# Substitutions in a minibinder against a bacterial STAS/SEC14 domain-containing protein

The target is a bacterial STAS/SEC14 domain-containing protein.

Target sequence: MVLHSLGFAKIVLLADDIAEVIIDQGVVMDLSMVNRYHDFLLSHLQAPFSLLINKINEYSYDFNAQMKIANIPQIKAMAIVTYTRQSEFTTQLLAETTYRQIVWNIQMFPQRDMALKWLYSQQLNVSVTANMTQAN

Starting binder sequence: DPDLEVLKKATVYFKEPNGKIVIIVVIIYEDKDGNRYFVVYDKNPKTGSLKVLLVLDLDNASPEQIEKIFQIIEQVLREMQQ

The two are predicted to dock like this:
């Protein structure tokens, strides 16, 4: 388990293909931060990788960042941990309404341990799904 | 802001487990060029000030996505009435 700081976020490498993401309190993510975040994930994780997005801190995205965040095909699954009804509501809106070319495998959880358990199960299912997809 | 026209507005209330009341204002805007935006605000109940939580460009959203936005809002409104 290795912790890295991007100055606006902390990334914990839980496995070669799993990271925990914690955006710092009060951050407004912009496109530069999104690009640095994606570059970090792509250079430090083995694709396809899964993310535990821990929304313990309050943060937001400007318009351009919202359109680009997590819109990369190397992400296999995202487990979102929310601690307030407001965060749950805004996460649901973002997940349902972002116009993106890739379909997110995303699930929300009220507790970190539940989210992590789900992510590990998704890594097992990805092996099965990847074999079926490669048959085309 | 002064170039934005409000097309629709809704207010959504949440009661957090700690008893805090959260007021969310949702507004659909149109700018002078006809671009439409869906904006979600956190409203301070004491001052009435609005803090942006989320902005979506509706002109790139499908009719299905727009319908889901309103379904989510309606679901939360029903939950708050109980």
């Amino acid at each position: 388990m290795v912790l890295h700081s991007l100055g606006f976020a902390k990334i914990v490498l839980l496995a070669d293909d799993i990271a925990e993401v914690i955006i710092d309190q009060g951050v407004v993510m912009d496109l530069s931060m999104v690009n640095r975040y994606h570059d970090f994930l792509l250079s430090h994780l083995q694709a396809p990788f899964s993310l535990l997005i821990n929304k313990i801190n309050e943060y937001s995205y400007d318009f351009n960042a919202q359109m680009k965040i997590a819109n990369i095909p190397q992400i296999k699954a995202m487990a979102i941990v929310t601690y307030t009804r407001q965060s749950e509501f805004t996460t649901q809106l973002l997940a349902e309404t972002t116009y993106r070319q890739i379909v997110w495998n995303i699930q929300m959880f009220p507790q970190r341990d539940m989210a992590l358990k789900w992510l590990y199960s998704q890594q097992l299912n990805v092996s099965v799904t990847a074999n079926m997809t490669q048959a085309n | 802001d002064p170039d934005l026209e409000v097309l629709k507005k809704a207010t959504v209330y949440f009661k957090e487990p700690n008893g805090k009341i959260v007021i969310i204002v949702v507004i659909i805007y149109e700018d002078k060029d006809g671009n439409r935006y869906f904006v979600v605000y956190d409203k301070n109940p004491k001052t009435g000030s609005l803090k942006v939580l989320l902005v979506l460009d509706l002109d790139n959203a499908s009719p299905e996505q727009i319908e889901k936005i309103f379904q989510i809002i309606e679901q939360v409104l029903r939950e708050m009435q109980q």

All structures and binding effects described here come from computation, not measurement.

## K15Q

Applied to the starting design, the initial running best, K15Q is predicted to disfavor binding. Lys15, on the binder's first strand, only grazes target Arg85, yet the mutant cannot be placed reliably on the target. So slight a contact does not explain the loss.

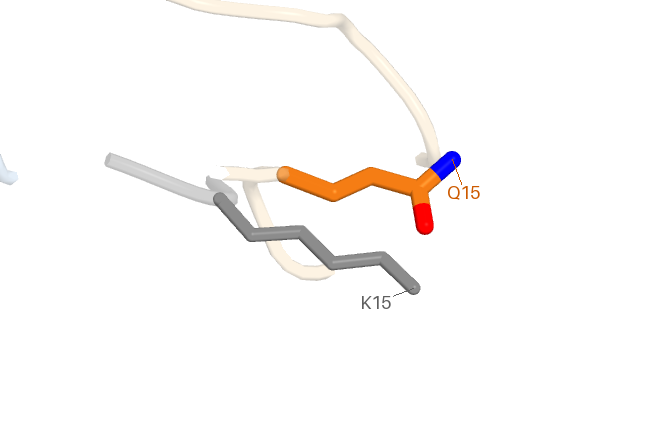
K15Q laid onto the earlier pose, with the old side chain gray and the new one orange; target residues, otherwise blue, are too distant to draw. The close-ups each come from a single predicted structure, whose polar contacts are dashed; the text follows the consensus of the predictions, so the two can differ.

## K15R

According to the prediction, the K15R mutant binds worse than the running best. Arginine preserves the positive charge but also yields no dependable complex, suggesting that charge alone does not account for the preference for lysine.

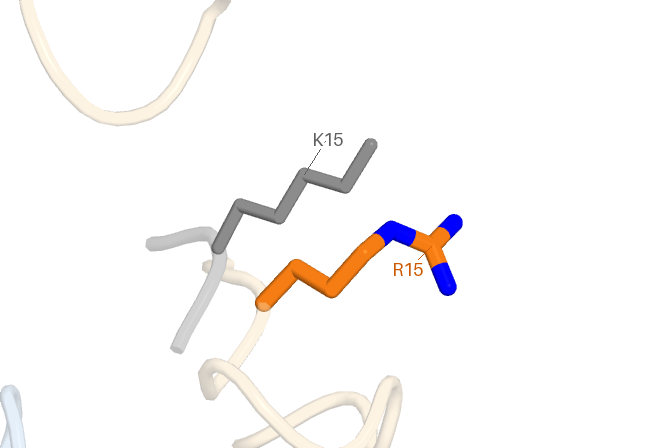
K15R, with no target residue near enough to draw.

## V22E+I72W

Carrying V22E+I72W, the binder is expected to bind worse than the running best. Its second-strand Val22 originally meets target Gln86, while its helical Ile72 lies against target Phe89, Gln92, Leu93 and Glu96. The mutant's placement is uncertain, and either the new charge or the bulky indole could be responsible.

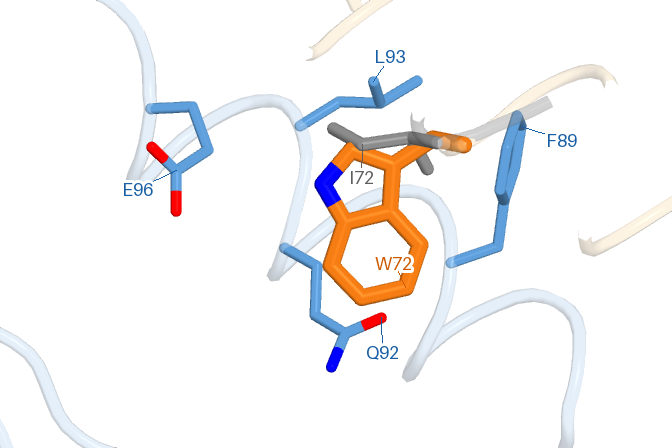
I72W with target Phe89, Gln92, Leu93 and Glu96.

## F14H

The F14H substitution reduces predicted affinity for the target. Phe14, on the binder's first strand, rests against target Arg85 and Phe89. No reliable arrangement emerges with histidine, whose smaller, more polar ring may cover these side chains less well.

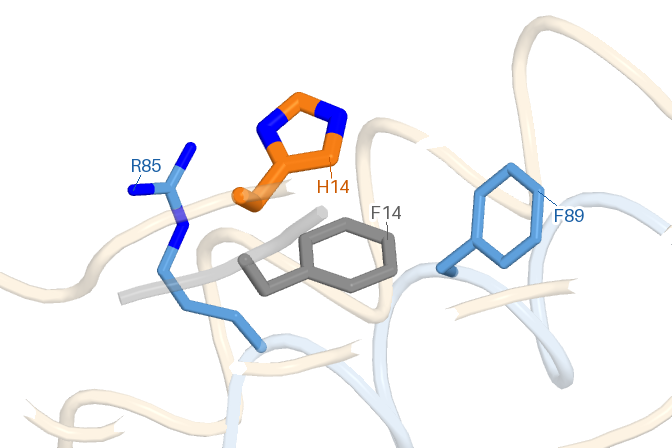
F14H laid onto the earlier pose, with target Arg85 and Phe89.

## F14Y+E16P

With F14Y+E16P, computed affinity is diminished versus the running best, and the binding mode is unresolved. Binder Glu16, also on the first strand, originally contacts target Thr84 and Arg85 and hydrogen-bonds to the backbone of Arg85 and Gln86. A proline side chain cannot form those bonds and may distort the strand, although the tyrosine hydroxyl could also contribute.

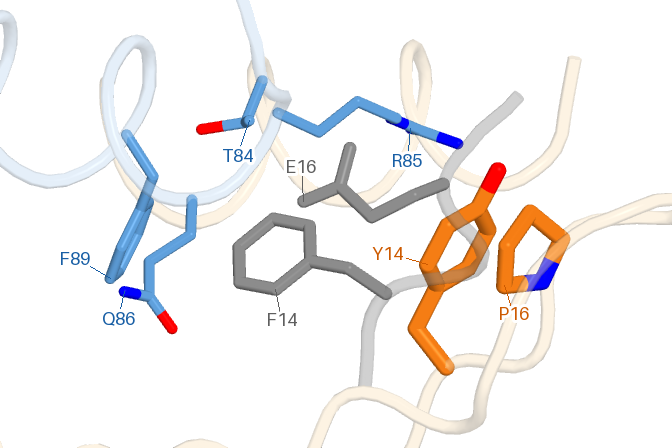
F14Y+E16P laid onto the earlier pose, with target Thr84, Arg85, Gln86 and Phe89.

## F14K

Introducing F14K into the binder decreases its modelled affinity. The complex is poorly defined, plausibly because lysine removes the aromatic surface facing target Phe89 and brings a positive charge near target Arg85.

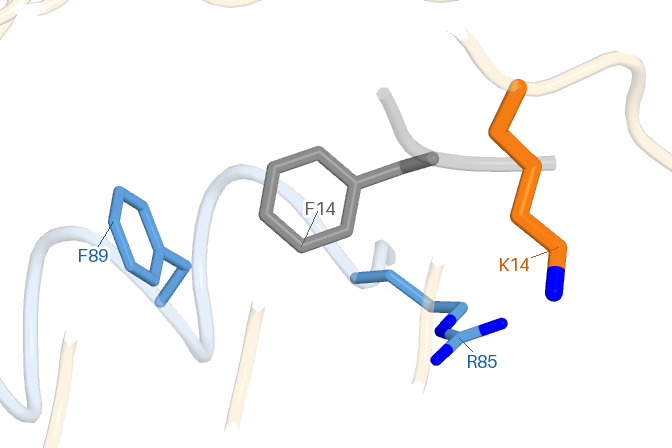
F14K laid onto the earlier pose, with target Arg85 and Phe89.

## F14Q+L54F

Applied to the running best, F14Q+L54F is predicted to disfavor binding. The binder loses its Phe14 ring while enlarging Leu54, a fourth-strand residue that contacts target Gln66, Leu93 and Leu94. Lost packing and crowding are both possible causes, but there is no trustworthy structure of the mutant to inspect.

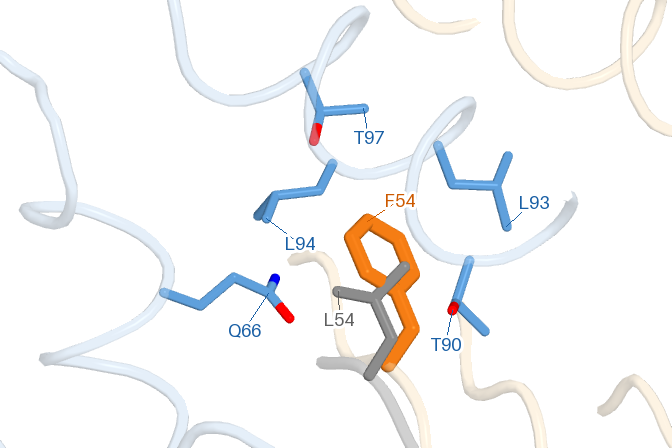
L54F with target Gln66, Thr90, Leu93, Leu94 and Thr97.

## D42N

According to the prediction, the D42N mutant binds about as well as the running best. Asp42, on the binder's third strand, scarcely reaches target Gln86, whereas asparagine hydrogen-bonds to it. Binder Gln65 meanwhile loses its bond to the backbone of target Thr98, perhaps offsetting the gain. The substitution is not kept.

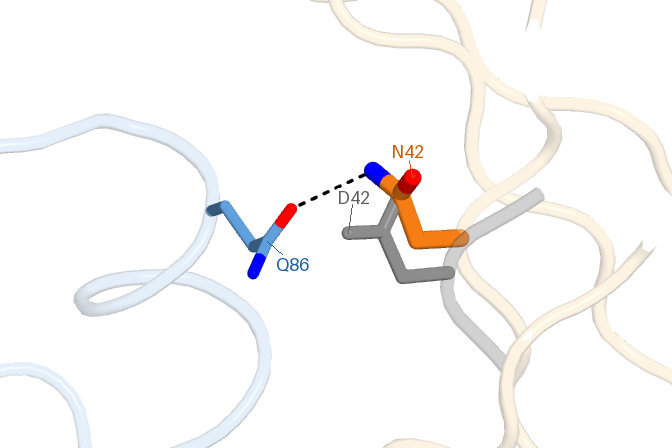
D42N with target Gln86.

## F14Q+D57A

Carrying F14Q+D57A, the binder is predicted to bind worse than the running best and has no well-defined position on the target. Alanine shortens the binder's fourth-strand Asp57, which lies against target Phe63. Since Phe14 is replaced too, the cost of alanine itself is unknown.

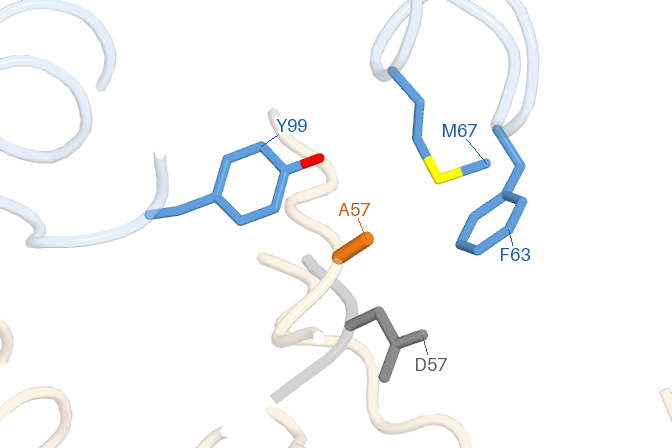
D57A with target Phe63, Met67 and Tyr99.

## L54V

The L54V substitution reduces computed affinity and leaves the bound geometry uncertain. In this sequence background, the shorter valine may fail to replace leucine's packing against target Gln66, Leu93 and Leu94.

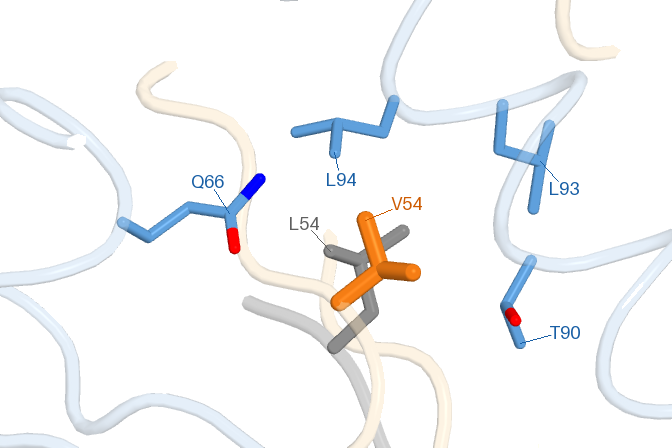
L54V with target Gln66, Thr90, Leu93 and Leu94.

## F14V

With F14V, predicted affinity falls below that of the running best, and no convincing complex forms. Valine is nonpolar but, like histidine and lysine, is a poor replacement. Target Arg85 and Phe89 therefore seem to favor a partner that is both broad and hydrophobic.

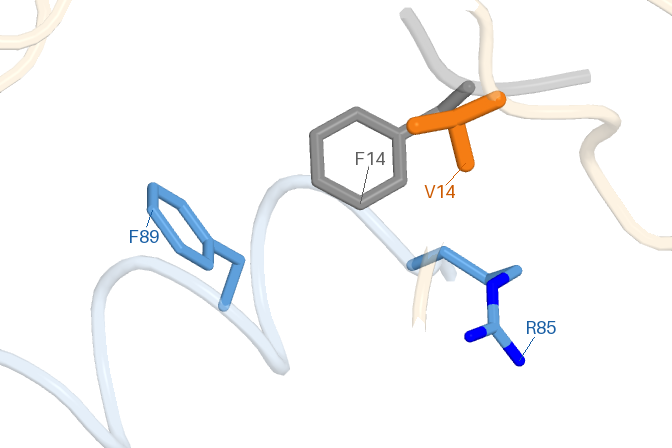
F14V with target Arg85 and Phe89.

## L53A

Introducing L53A into the binder decreases its expected affinity. Leu53, on the fourth strand, sits against target Gln86 and Thr90. A methyl group probably cannot fill that space, though the mutant's orientation is too uncertain to confirm this.

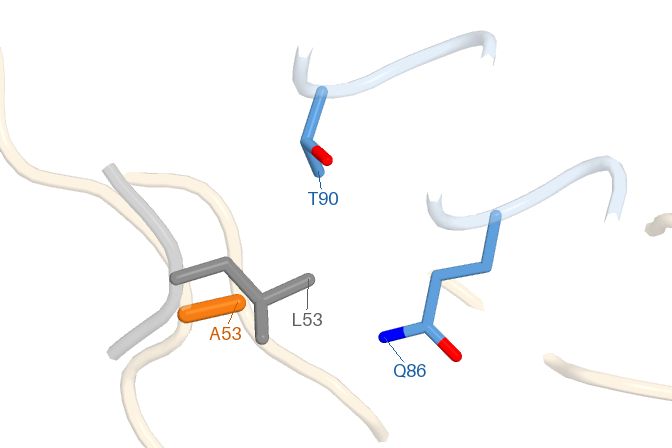
L53A with target Gln86 and Thr90.

## I69F

Applied to the running best, I69F disfavors binding in the model. Ile69, in the binder's helix, touches target Thr97, and a rigid ring may not fit there. The mutant has no reliable placement, and the starting design remains the running best.

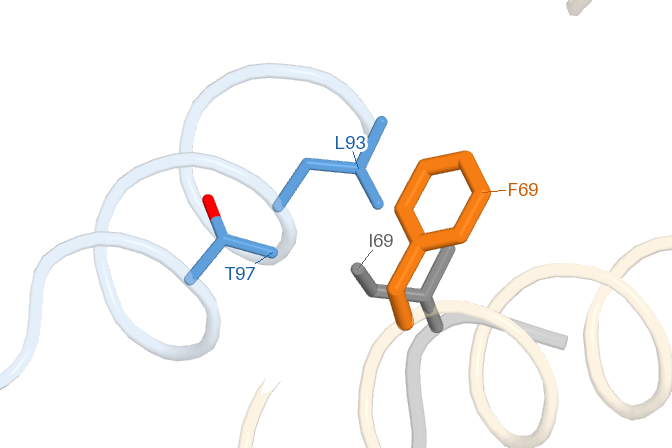
I69F with target Leu93 and Thr97.

## V12L

According to the prediction, the V12L mutant binds better than the running best. Val12, on the binder's first strand, makes no consistent target contact, but the longer leucine reaches target Phe89. This hydrophobic contact appears to outweigh two losses: the bond from binder Gln65 to the backbone of target Thr97, and the packing of binder Ile72 against target Glu96. V12L is carried forward.

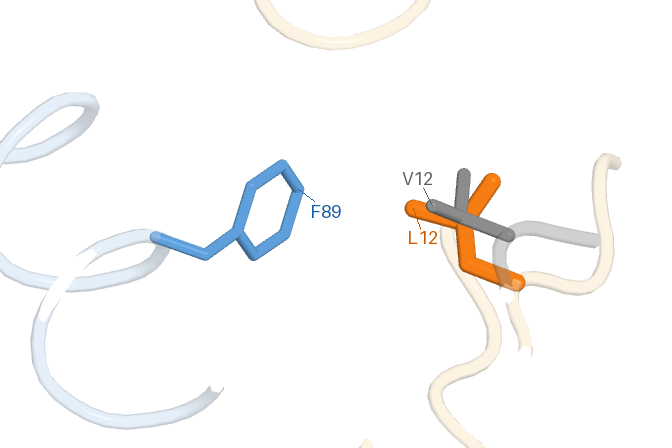
V12L with target Phe89.

## K51Y

Carrying K51Y, the binder is expected to bind worse than the running best. Its fourth-strand Lys51 only brushes target Ser60, and tyrosine merely skims target Val28 and Ser60. Binder Leu54 also loses contact with target Leu94, although these small changes do not clearly explain the result. Lys51 stays.

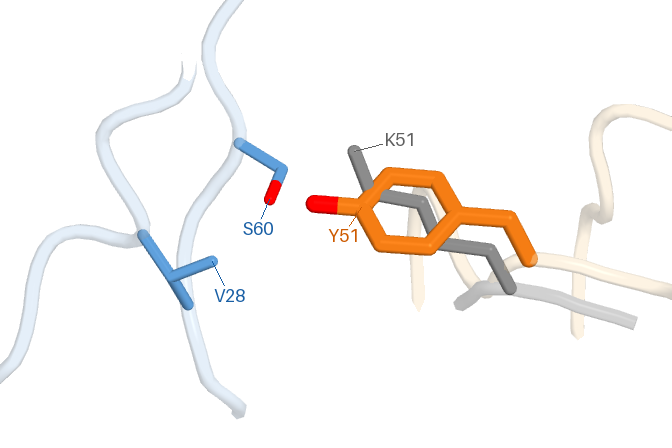
K51Y with target Val28 and Ser60.

## N60M+I73V

The N60M+I73V pair enhances predicted affinity for the target. In a binder loop, Asn60 contacts target Tyr99, and methionine keeps that contact while adding target Met67. Helical position 73 meets target Phe89 with either side chain, while binder Phe38 loses contact with target Leu93. Methionine's nonpolar reach may help, but neither substitution is tested alone. Both join V12L in the running best.

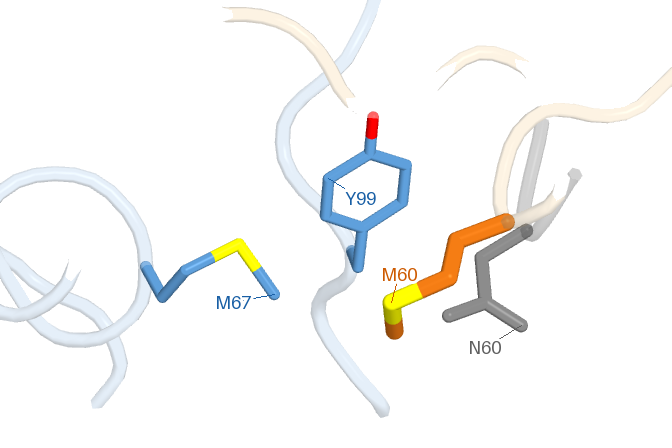
N60M with target Met67 and Tyr99.

## L54V on V12L+N60M+I73V

With L54V in this background, computed affinity stays about level with the running best. Leucine contacts target Gln66 and Leu93, whereas valine meets target Thr90 and Leu94. Binder Phe38 regains target Leu93, and binder Val40 gains target Phe89. This repacking may explain why a previously unfavorable substitution is now tolerated. Leu54 is retained.

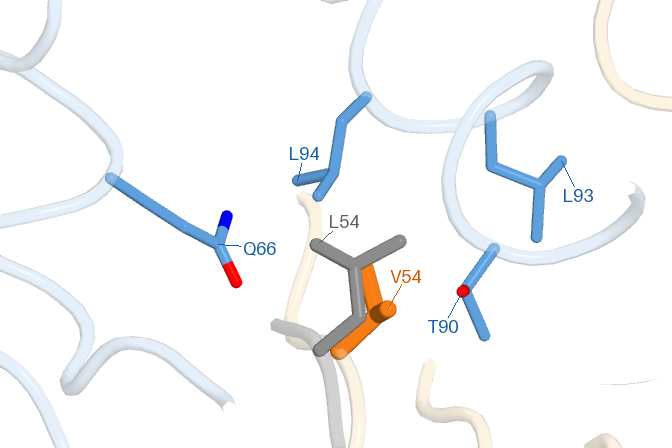
L54V with target Gln66, Thr90, Leu93 and Leu94.

## I24D

Introducing I24D into the binder increases its predicted affinity. Ile24, on the second strand, lies against target Gln86 and Phe89. Aspartate gives up Phe89 but stays against Gln86 and hydrogen-bonds to it. Binder Asp42 now also bonds to target Gln86, and binder Val40 contacts target Phe89. The likely benefit is that the glutamine gains polar partners while the ring stays covered. I24D is carried forward.

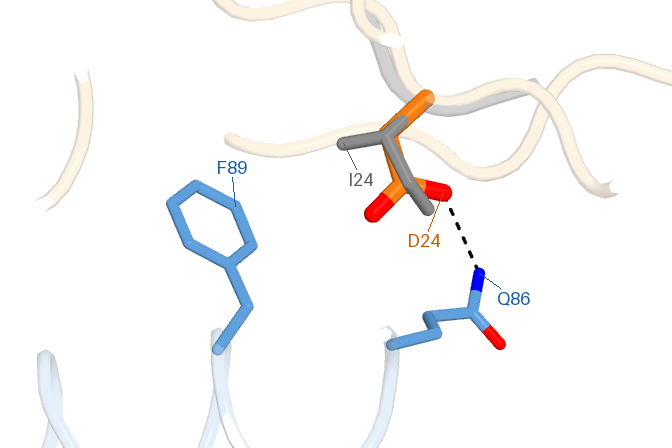
I24D with target Gln86 and Phe89.

## V55L+D57V

Applied to the running best, V55L+D57V is predicted to be roughly binding-neutral. Both fourth-strand positions still contact target Phe63, and binder residue 55 keeps its backbone hydrogen bond to target Gln66, an interaction that needs no particular side chain. The more hydrophobic pair finds no new partner and is not kept.

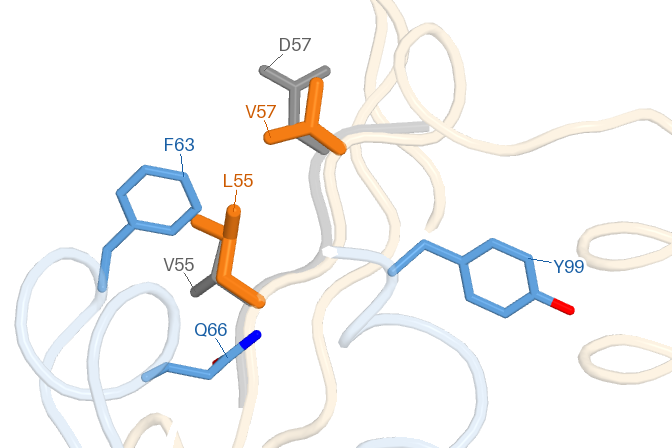
V55L+D57V with target Phe63, Gln66 and Tyr99.

## V12L+I24D+N60M+I73V

The best design overall carries V12L+I24D+N60M+I73V. It is predicted to bind far better than the starting design, and its interface is modelled with confidence.

Final binder sequence: DPDLEVLKKATLYFKEPNGKIVIDVVIIYEDKDGNRYFVVYDKNPKTGSLKVLLVLDLDMASPEQIEKIFQIVEQVLREMQQ

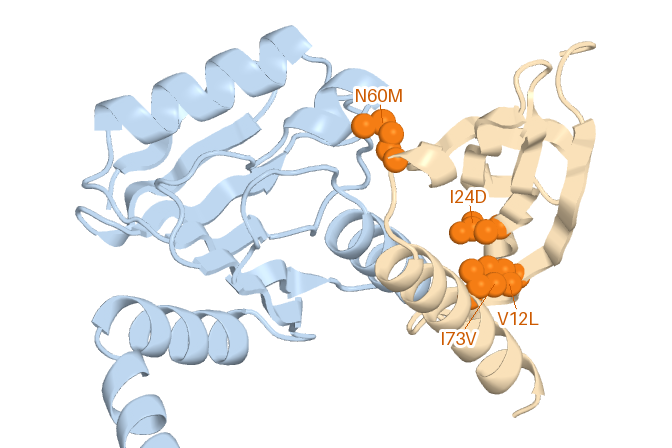
The final complex, with the target pale blue, the binder pale orange and the side chains that differ from the start as orange spheres.

The predictions favor a hydrophobic enclosure around target Phe89, formed by binder Leu12, Phe14, Val26, Val40, Ile72, Val73 and Val76. Position 12 benefits from leucine's reach, and position 14 prefers phenylalanine to every single replacement tried. Beside this cluster, the modelled interface is polar: binder Asp24 and Asp42 hydrogen-bond to target Gln86, binder Glu16 bonds to the backbone of target Arg85 and Gln86, and binder Glu79 forms a salt bridge with target Arg85.

Aliphatic side chains extend the interface, with binder Leu53 against target Gln86, binder Leu54 and Ile69 against target Leu93, and binder Met60 against target Met67. Binder positions 55 and 57, facing target Phe63, allow some variation, while tolerance of valine at 54 depends on the background.

The predictions disfavor replacing the binder's Phe14 or Lys15, trimming Leu53 to alanine, and placing tyrosine at 51 or phenylalanine at 69. Proline at 16, glutamate at 22, phenylalanine at 54, alanine at 57 and tryptophan at 72 also warrant caution, though each appears only within an unfavorable pair.